# Side-chain substitutions in a minibinder against a cupin domain protein

The target is a cupin type-1 domain-containing protein from Nitrososphaerota.

Target sequence: MDFLDNLKKTNILSSPVKKVKKNYFTGPIKIQEISTITRPNEHDMYHVKFLKSSRTKLHYHSGAQLLIVTKGTGSLILYKKKDHTASKFQIKITKTINLKNGDVSYIPAKTLHTHGAVKNEKIFSHIAINFYPNKNNAVKTVWFESDLKSNLFHKIS

Starting binder sequence: GRRFVIELPNATVTFSLTRDDDDPNDFTLSIEIDPNGDDADDFSDADRDRVMRALYELLEIAAEELSEADDDDDA

This is the structural model for those sequences.
């Protein structure tokens, strides 16, 4: 009976806003924390609001991700990193998926992507559910900008 | 394909957007850095930011072109 005493709920519209690292997005966004309150063992959960046609930058997660659109129109763009050298880098844009209110999209683990509002959309919002890649391992998010800086702007010794 | 060039003090950065002839939905963005002298890896934060902004502008252009190709087959 004790696990029922630990059940918590929150509302995605009024959940606490977390600090956002601006260099991971093309413009203003708000991220509300859900799973820090409901405290599940299997995922992280957020309500994300993209303002002024904002989008994520290139990234992937160590686990799978669900996007559940709650307002507006957006897109999900999938990429593959191709071979690179010290002076050349290539990325393949493999698919564009339009997202509208009520749509659900599943992003497999380690899939390089961007997503966010379409051009001229003032507000695009979705729930993100980031599944843990395995038991007891938190979701790791790898931002391509950090990896790209290492590959493009390496120091010559 | 499209080509976009940024001239930095220490290097020339060339972006190329190309479509695969066999798959018109397959865009490749290529980024090439051509060093200009011995210290080409000393990029300022402003120069790095300029390159990163160009990257995301080109990715948005590619995404728009893929969406237009899916929707419009007659003009």

All structures and binding effects described here come from computation rather than measurement.

## The first helix and the third strand

The first round puts asparagine in place of Leu59, in the binder's first helix, and brings a large predicted loss. Leucine nestles among the target's Leu58, Tyr79 and Ile93, whereas the variant cannot be placed reliably on the target. A polar amide is probably a poor partner for this hydrophobic cluster. The starting design remains the incumbent, the best design so far.

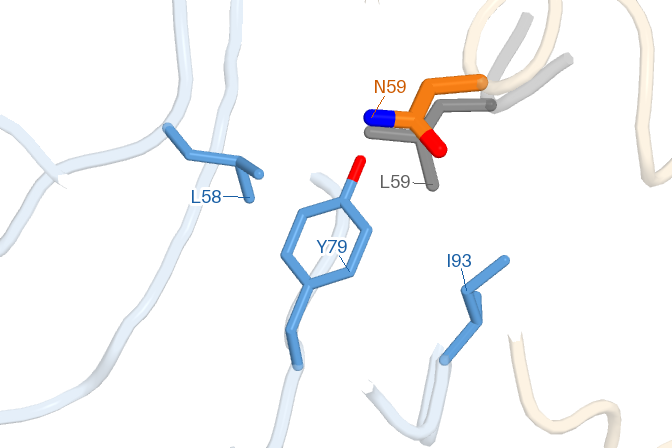
Asparagine in place of Leu59, laid onto the earlier pose near Leu58, Tyr79 and Ile93, with the old side chain gray, the new one orange and target residues blue. Here and below, any dashes link polar atoms that lie close in one sampled model; only those that persist from model to model count as bonds in the text.

With isoleucine in place of Val51, in the same helix, predicted affinity is essentially unchanged. Neither side chain keeps up a contact with the target, so the extra carbon seems to have nothing to engage. The substitution is set aside.

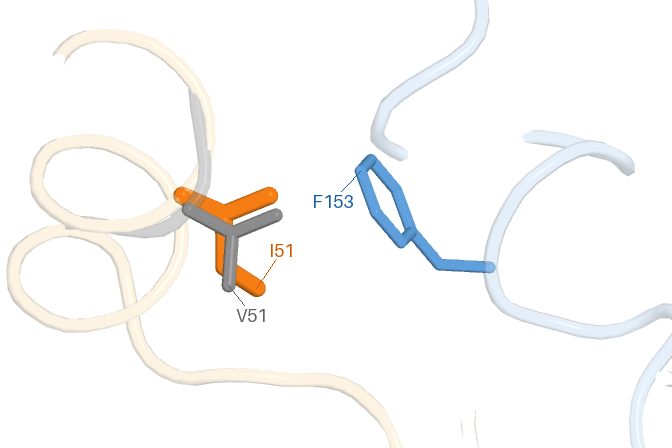
Isoleucine in place of Val51, with the target's Phe153.

Round three, leucine in place of Ile33 on the binder's third strand, is also about neutral in the prediction. Both residues make a backbone hydrogen bond with the target's Ser87, but isoleucine rests against Leu152 and Phe153, while leucine leans on Ser87 itself. The binder settles differently, and its Met52 parts from the target's Leu148. The rearrangement offers no evident advantage, and isoleucine stays.

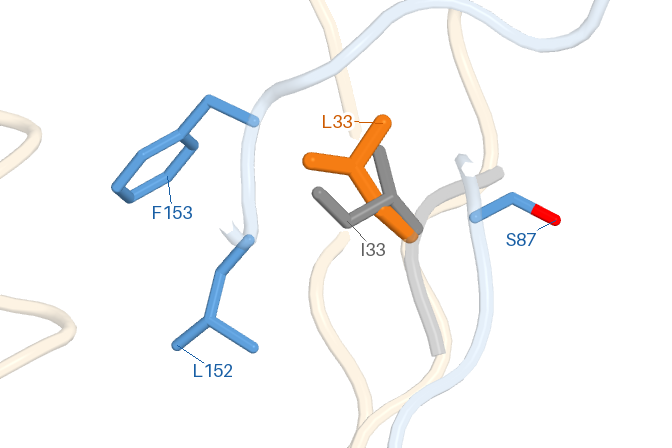
Leucine in place of Ile33, with the target's Ser87, Leu152 and Phe153.

On the same strand, tryptophan in place of Leu29 makes the modelled interaction much weaker. Leucine pairs backbone to backbone with the target's Ile91 and lays its side chain against that residue; with tryptophan, no dependable arrangement of the complex emerges. The rigid indole may be too bulky to fit where the strands meet, and the incumbent stands.

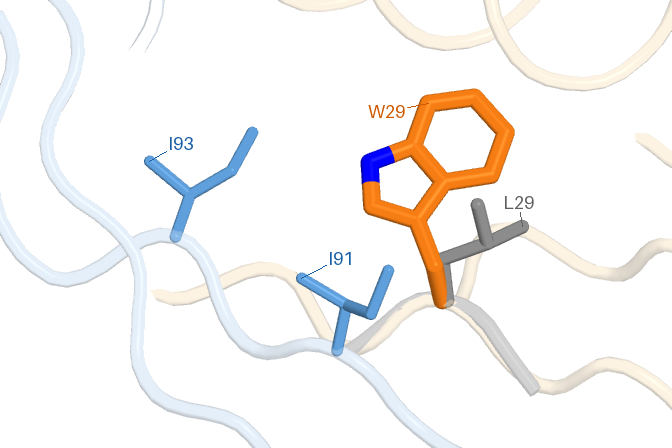
Tryptophan in place of Leu29, with the target's Ile91 and Ile93.

## Along the helical face and around the strand

Round five tries aspartate in place of Leu55, in the binder's first helix, and predicted affinity falls sharply. Leucine only grazes the target's Leu148, yet the variant has no trustworthy placement. So light a contact hardly explains the loss, but a short, charged side chain may be costly to shield from water here, and aspartate also favors helices less than leucine does. It is discarded.

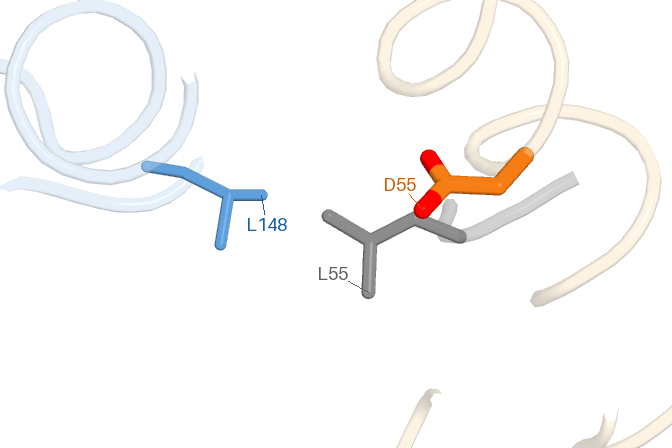
Aspartate in place of Leu55, laid onto the earlier pose beside the target's Leu148.

Farther along the helix, methionine in place of Leu66 yields neither a predicted gain nor a loss. Methionine preserves leucine's contact with the target's Ile93 and also reaches Lys95. Either flexible or branched hydrophobic chains appear acceptable here, and the incumbent keeps leucine.

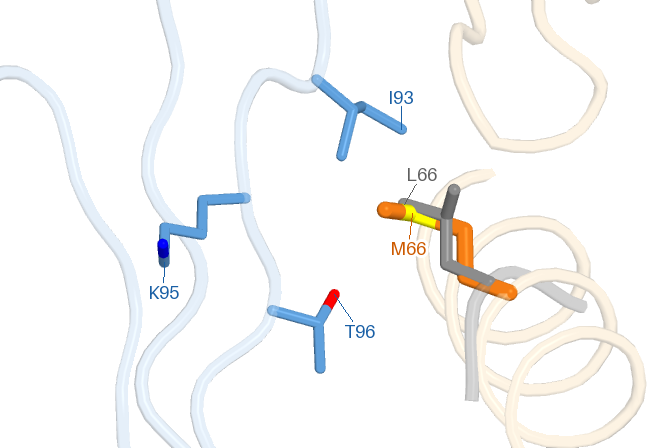
Methionine in place of Leu66, with the target's Ile93, Lys95 and Thr96.

A predicted loss follows in round seven from leucine in place of Arg48, also in the first helix. Arginine has no persistent partner on the target in this incumbent. Leucine brushes the target's Lys149, and the binder's Phe43 picks up a contact with Leu152. These contacts do not account for the result, although removing a positive charge from an acidic binder could contribute. Arginine is retained.

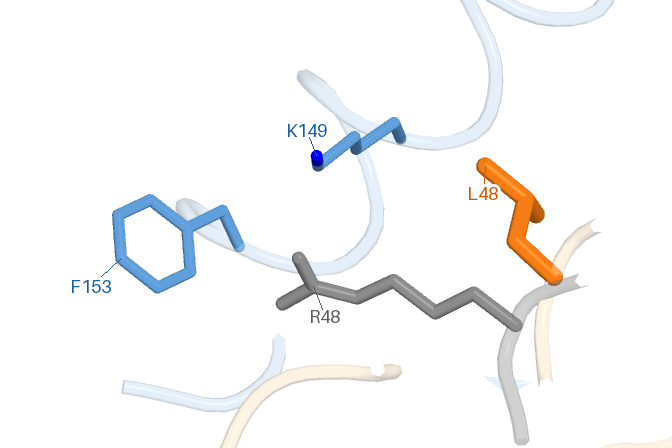
Leucine in place of Arg48, with the target's Lys149 and Phe153.

Round eight returns to the third strand with histidine in place of Leu29, and the predicted loss is large. Where leucine sits against the target's Ile91, histidine leaves the whole binding arrangement uncertain. It is much smaller than tryptophan, so bulk alone is unlikely to explain both results. The site seems to prefer an aliphatic side chain to a flat ring bearing polar nitrogen, and leucine stays.

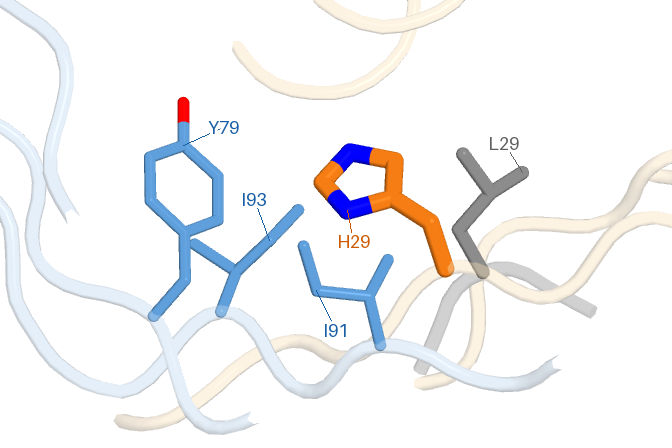
Histidine in place of Leu29, laid onto the earlier pose near the target's Tyr79, Ile91 and Ile93.

In the loop leading into that strand, isoleucine in place of Asp26 leaves the modelled interaction about as strong as before. Aspartate touches the target's Lys92 and forms a salt bridge with it; isoleucine gives up the bridge but contacts both Lys92 and Thr94. The binder's Asp20 takes over the charge pairing and its Ala62 meets the target's Ile93, while its Asp49 comes close to the like-charged Glu145. These changes plausibly cancel, and the substitution is not adopted.

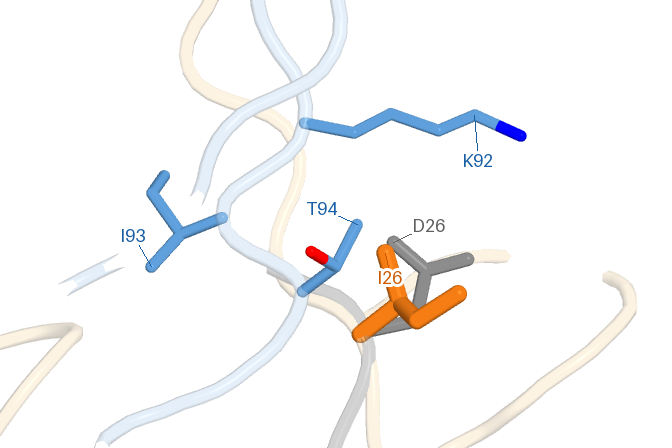
Isoleucine in place of Asp26, with the target's Lys92, Ile93 and Thr94.

Round ten, asparagine in place of Leu55, weakens the modelled interaction greatly. Leucine's faint contact with the target's Leu148 again gives way to a complex that cannot be modelled with any assurance. Because asparagine is neutral, negative charge cannot be the whole explanation at this helix position. A short polar side chain, lacking leucine's hydrocarbon surface, is the likelier common problem. The incumbent is unchanged.

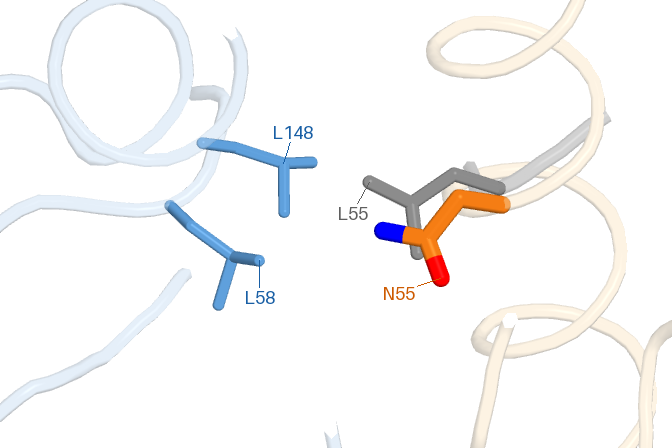
Asparagine in place of Leu55, laid onto the earlier pose near the target's Leu58 and Leu148.

With lysine in place of Leu55 in round eleven, predicted affinity rises. Instead of skimming the target's Leu148, the side chain lies against Phe89 and forms a salt bridge with Glu145. Elsewhere, the binder's Asp20 touches and pairs with the target's Lys92, and its Asp26 reaches Thr94. Lysine appears to supply what aspartate and asparagine cannot: a long hydrocarbon stem for the aromatic ring and a positive tip for the carboxylate. This variant becomes the incumbent.

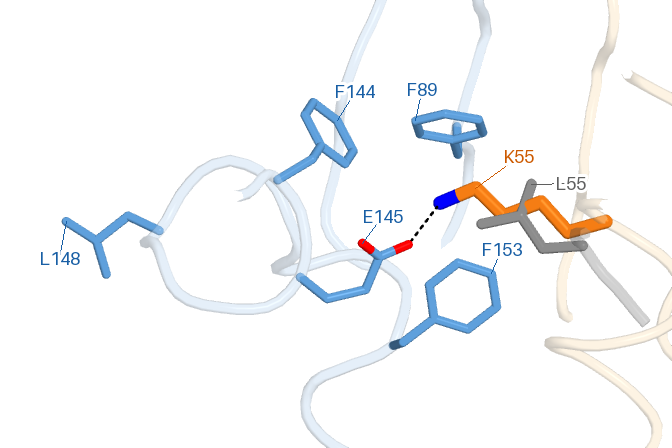
Lysine in place of Leu55, with the target's Phe89, Phe144, Glu145, Leu148 and Phe153.

## The surface around the target's Ile93 and Thr96

Round twelve adds methionine in place of Phe27, on the binder's third strand, for a predicted gain. Both residues hydrogen-bond through the backbone to the target's Ile93 and press their side chains against it. The binder's Asp20 loses its salt bridge to the target's Lys92, and its Ser67 a hydrogen bond to Asn98, so the contacts offer no explanation for the gain. A flexible chain may simply fit beside Ile93 more easily than a ring. Met27 joins Lys55 in the incumbent.

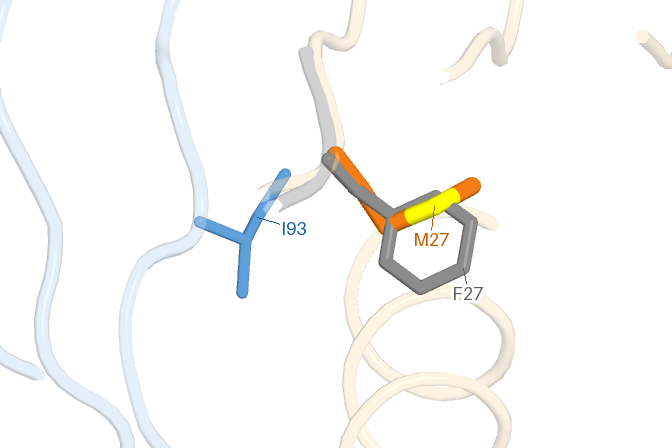
Methionine in place of Phe27, with the target's Ile93.

The modelled interaction gets stronger in round thirteen, with glycine in place of Ala63 in the first helix. Alanine's contact with the target's Ile77 disappears, while the backbone hydrogen bond to Thr96 survives. The binder's Phe43 and Arg48 also let go of the target's Leu152, and Arg48 no longer bonds to the backbone of Asn151. These losses do not explain the outcome, and glycine usually destabilizes a helix. One possibility is that removing the methyl group lets the helix sit closer to the target. Gly63 is carried forward with Met27 and Lys55.

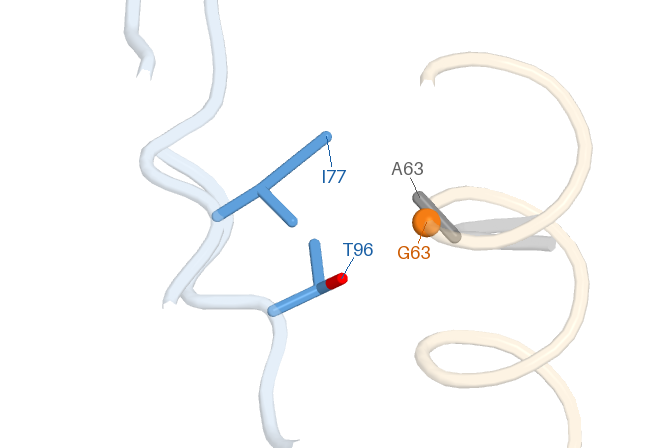
Glycine in place of Ala63, with the target's Ile77 and Thr96.

Back on the third strand, leucine in place of Glu32 makes no appreciable difference to predicted affinity. Glutamate is only loosely in touch with the target's Ser87 and Lys88, whereas leucine lies against Lys88. Hydrophobic contact with the lysine stem may be worth about as much as a nearby opposite charge. The incumbent keeps glutamate.

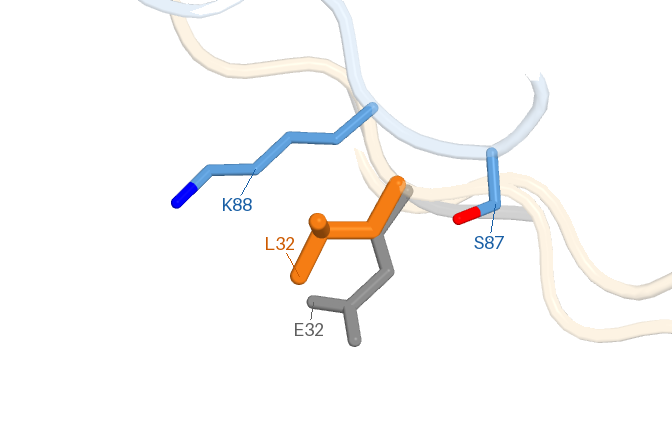
Leucine in place of Glu32, with the target's Ser87 and Lys88.

Predicted affinity also holds level in round fifteen, with alanine in place of Arg50 in the first helix. Neither residue engages the target consistently, which suggests that this position lies outside the interface. The substitution is left behind.

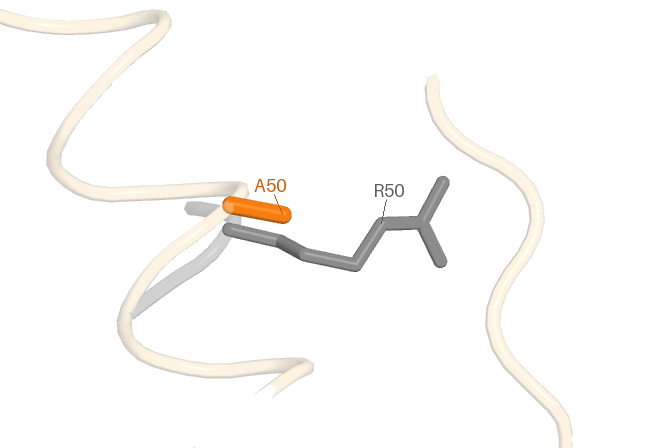
Alanine in place of Arg50, with no target residue near enough to be drawn.

Valine in place of Ala62, in the same helix, lowers predicted affinity in round sixteen. Both side chains meet the target's Ile93, but with valine the binder's Leu66 loses hold of the target's Thr94, while its Glu32 gains contact with Lys88. The branched side chain may crowd a snug junction, and valine is less suited to a helix than alanine. Ala62 remains.

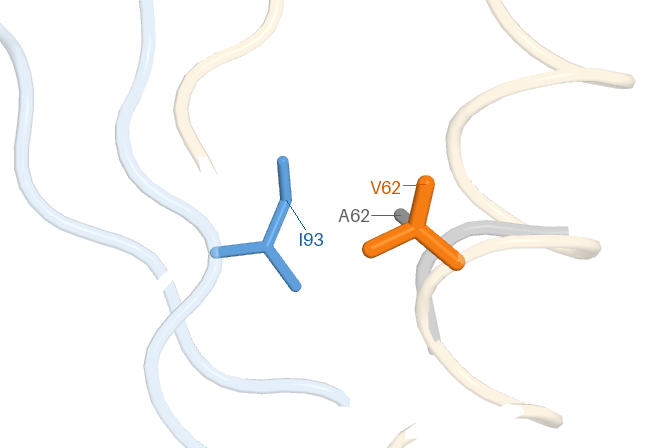
Valine in place of Ala62, with the target's Ile93.

Round seventeen puts tyrosine in place of Ala40, in the loop before the first helix, with no clear effect on the modelled interaction. Like alanine, tyrosine finds no lasting partner on the target, so its ring presumably stays exposed. The incumbent stands.

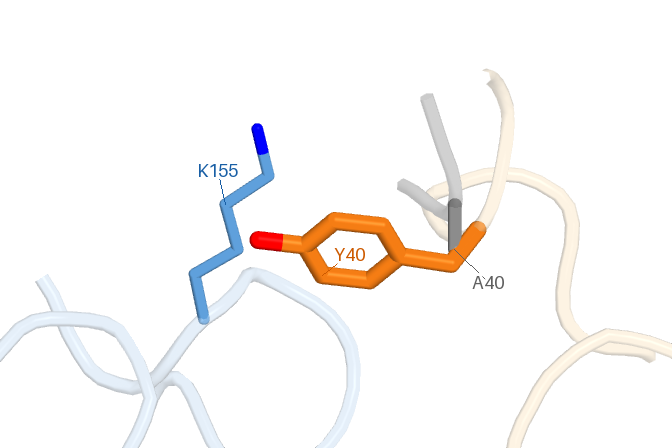
Tyrosine in place of Ala40, with the target's Lys155.

## The assembled interface

The best design overall carries Met27, Lys55 and Gly63. It shows a large predicted gain over the starting design, and its interface is modelled with confidence.

Final binder sequence: GRRFVIELPNATVTFSLTRDDDDPNDMTLSIEIDPNGDDADDFSDADRDRVMRAKYELLEIAGEELSEADDDDDA

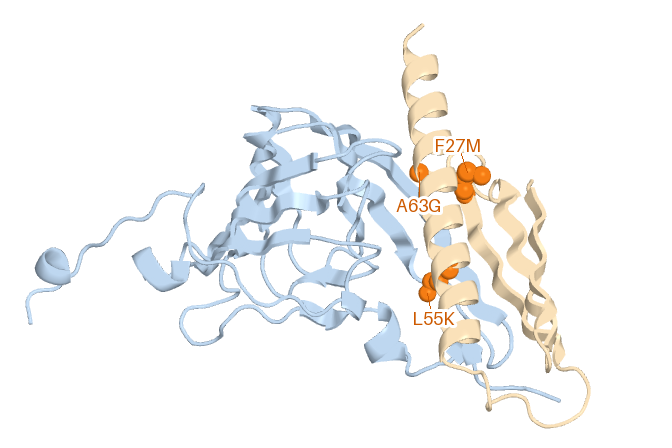
The whole final complex, with the target pale blue, the binder pale orange and the side chains that differ from the start as orange spheres.

The predictions favor a binder that pairs a strand with the target and lays a helix alongside. Binder residues 27, 29, 31 and 33 make backbone hydrogen bonds with the target's Ile93, Ile91, Phe89 and Ser87, respectively. Hydrophobic, non-aromatic side chains suit this strand: methionine at 27, leucine at 29 and isoleucine at 31 and 33, the latter two reaching the target's Leu152.

On the helix, the predictions favor leucine at 59 for the target's Leu58, Tyr79 and Ile93, and a long, positively charged side chain at 55 for Phe89 and Glu145. Small residues do best at 62 and 63, while leucine and methionine both serve at 66. Arginine is preferred to leucine at 48, and the binder's Tyr56, though never varied, hydrogen-bonds to the target's Leu58 and Glu145.

The substitutions tried at binder positions 26, 32, 40, 50 and 51 make little predicted difference. The choices to avoid, on these predictions, are tryptophan or histidine at 29, short polar side chains at 55 and 59, and added bulk at 62.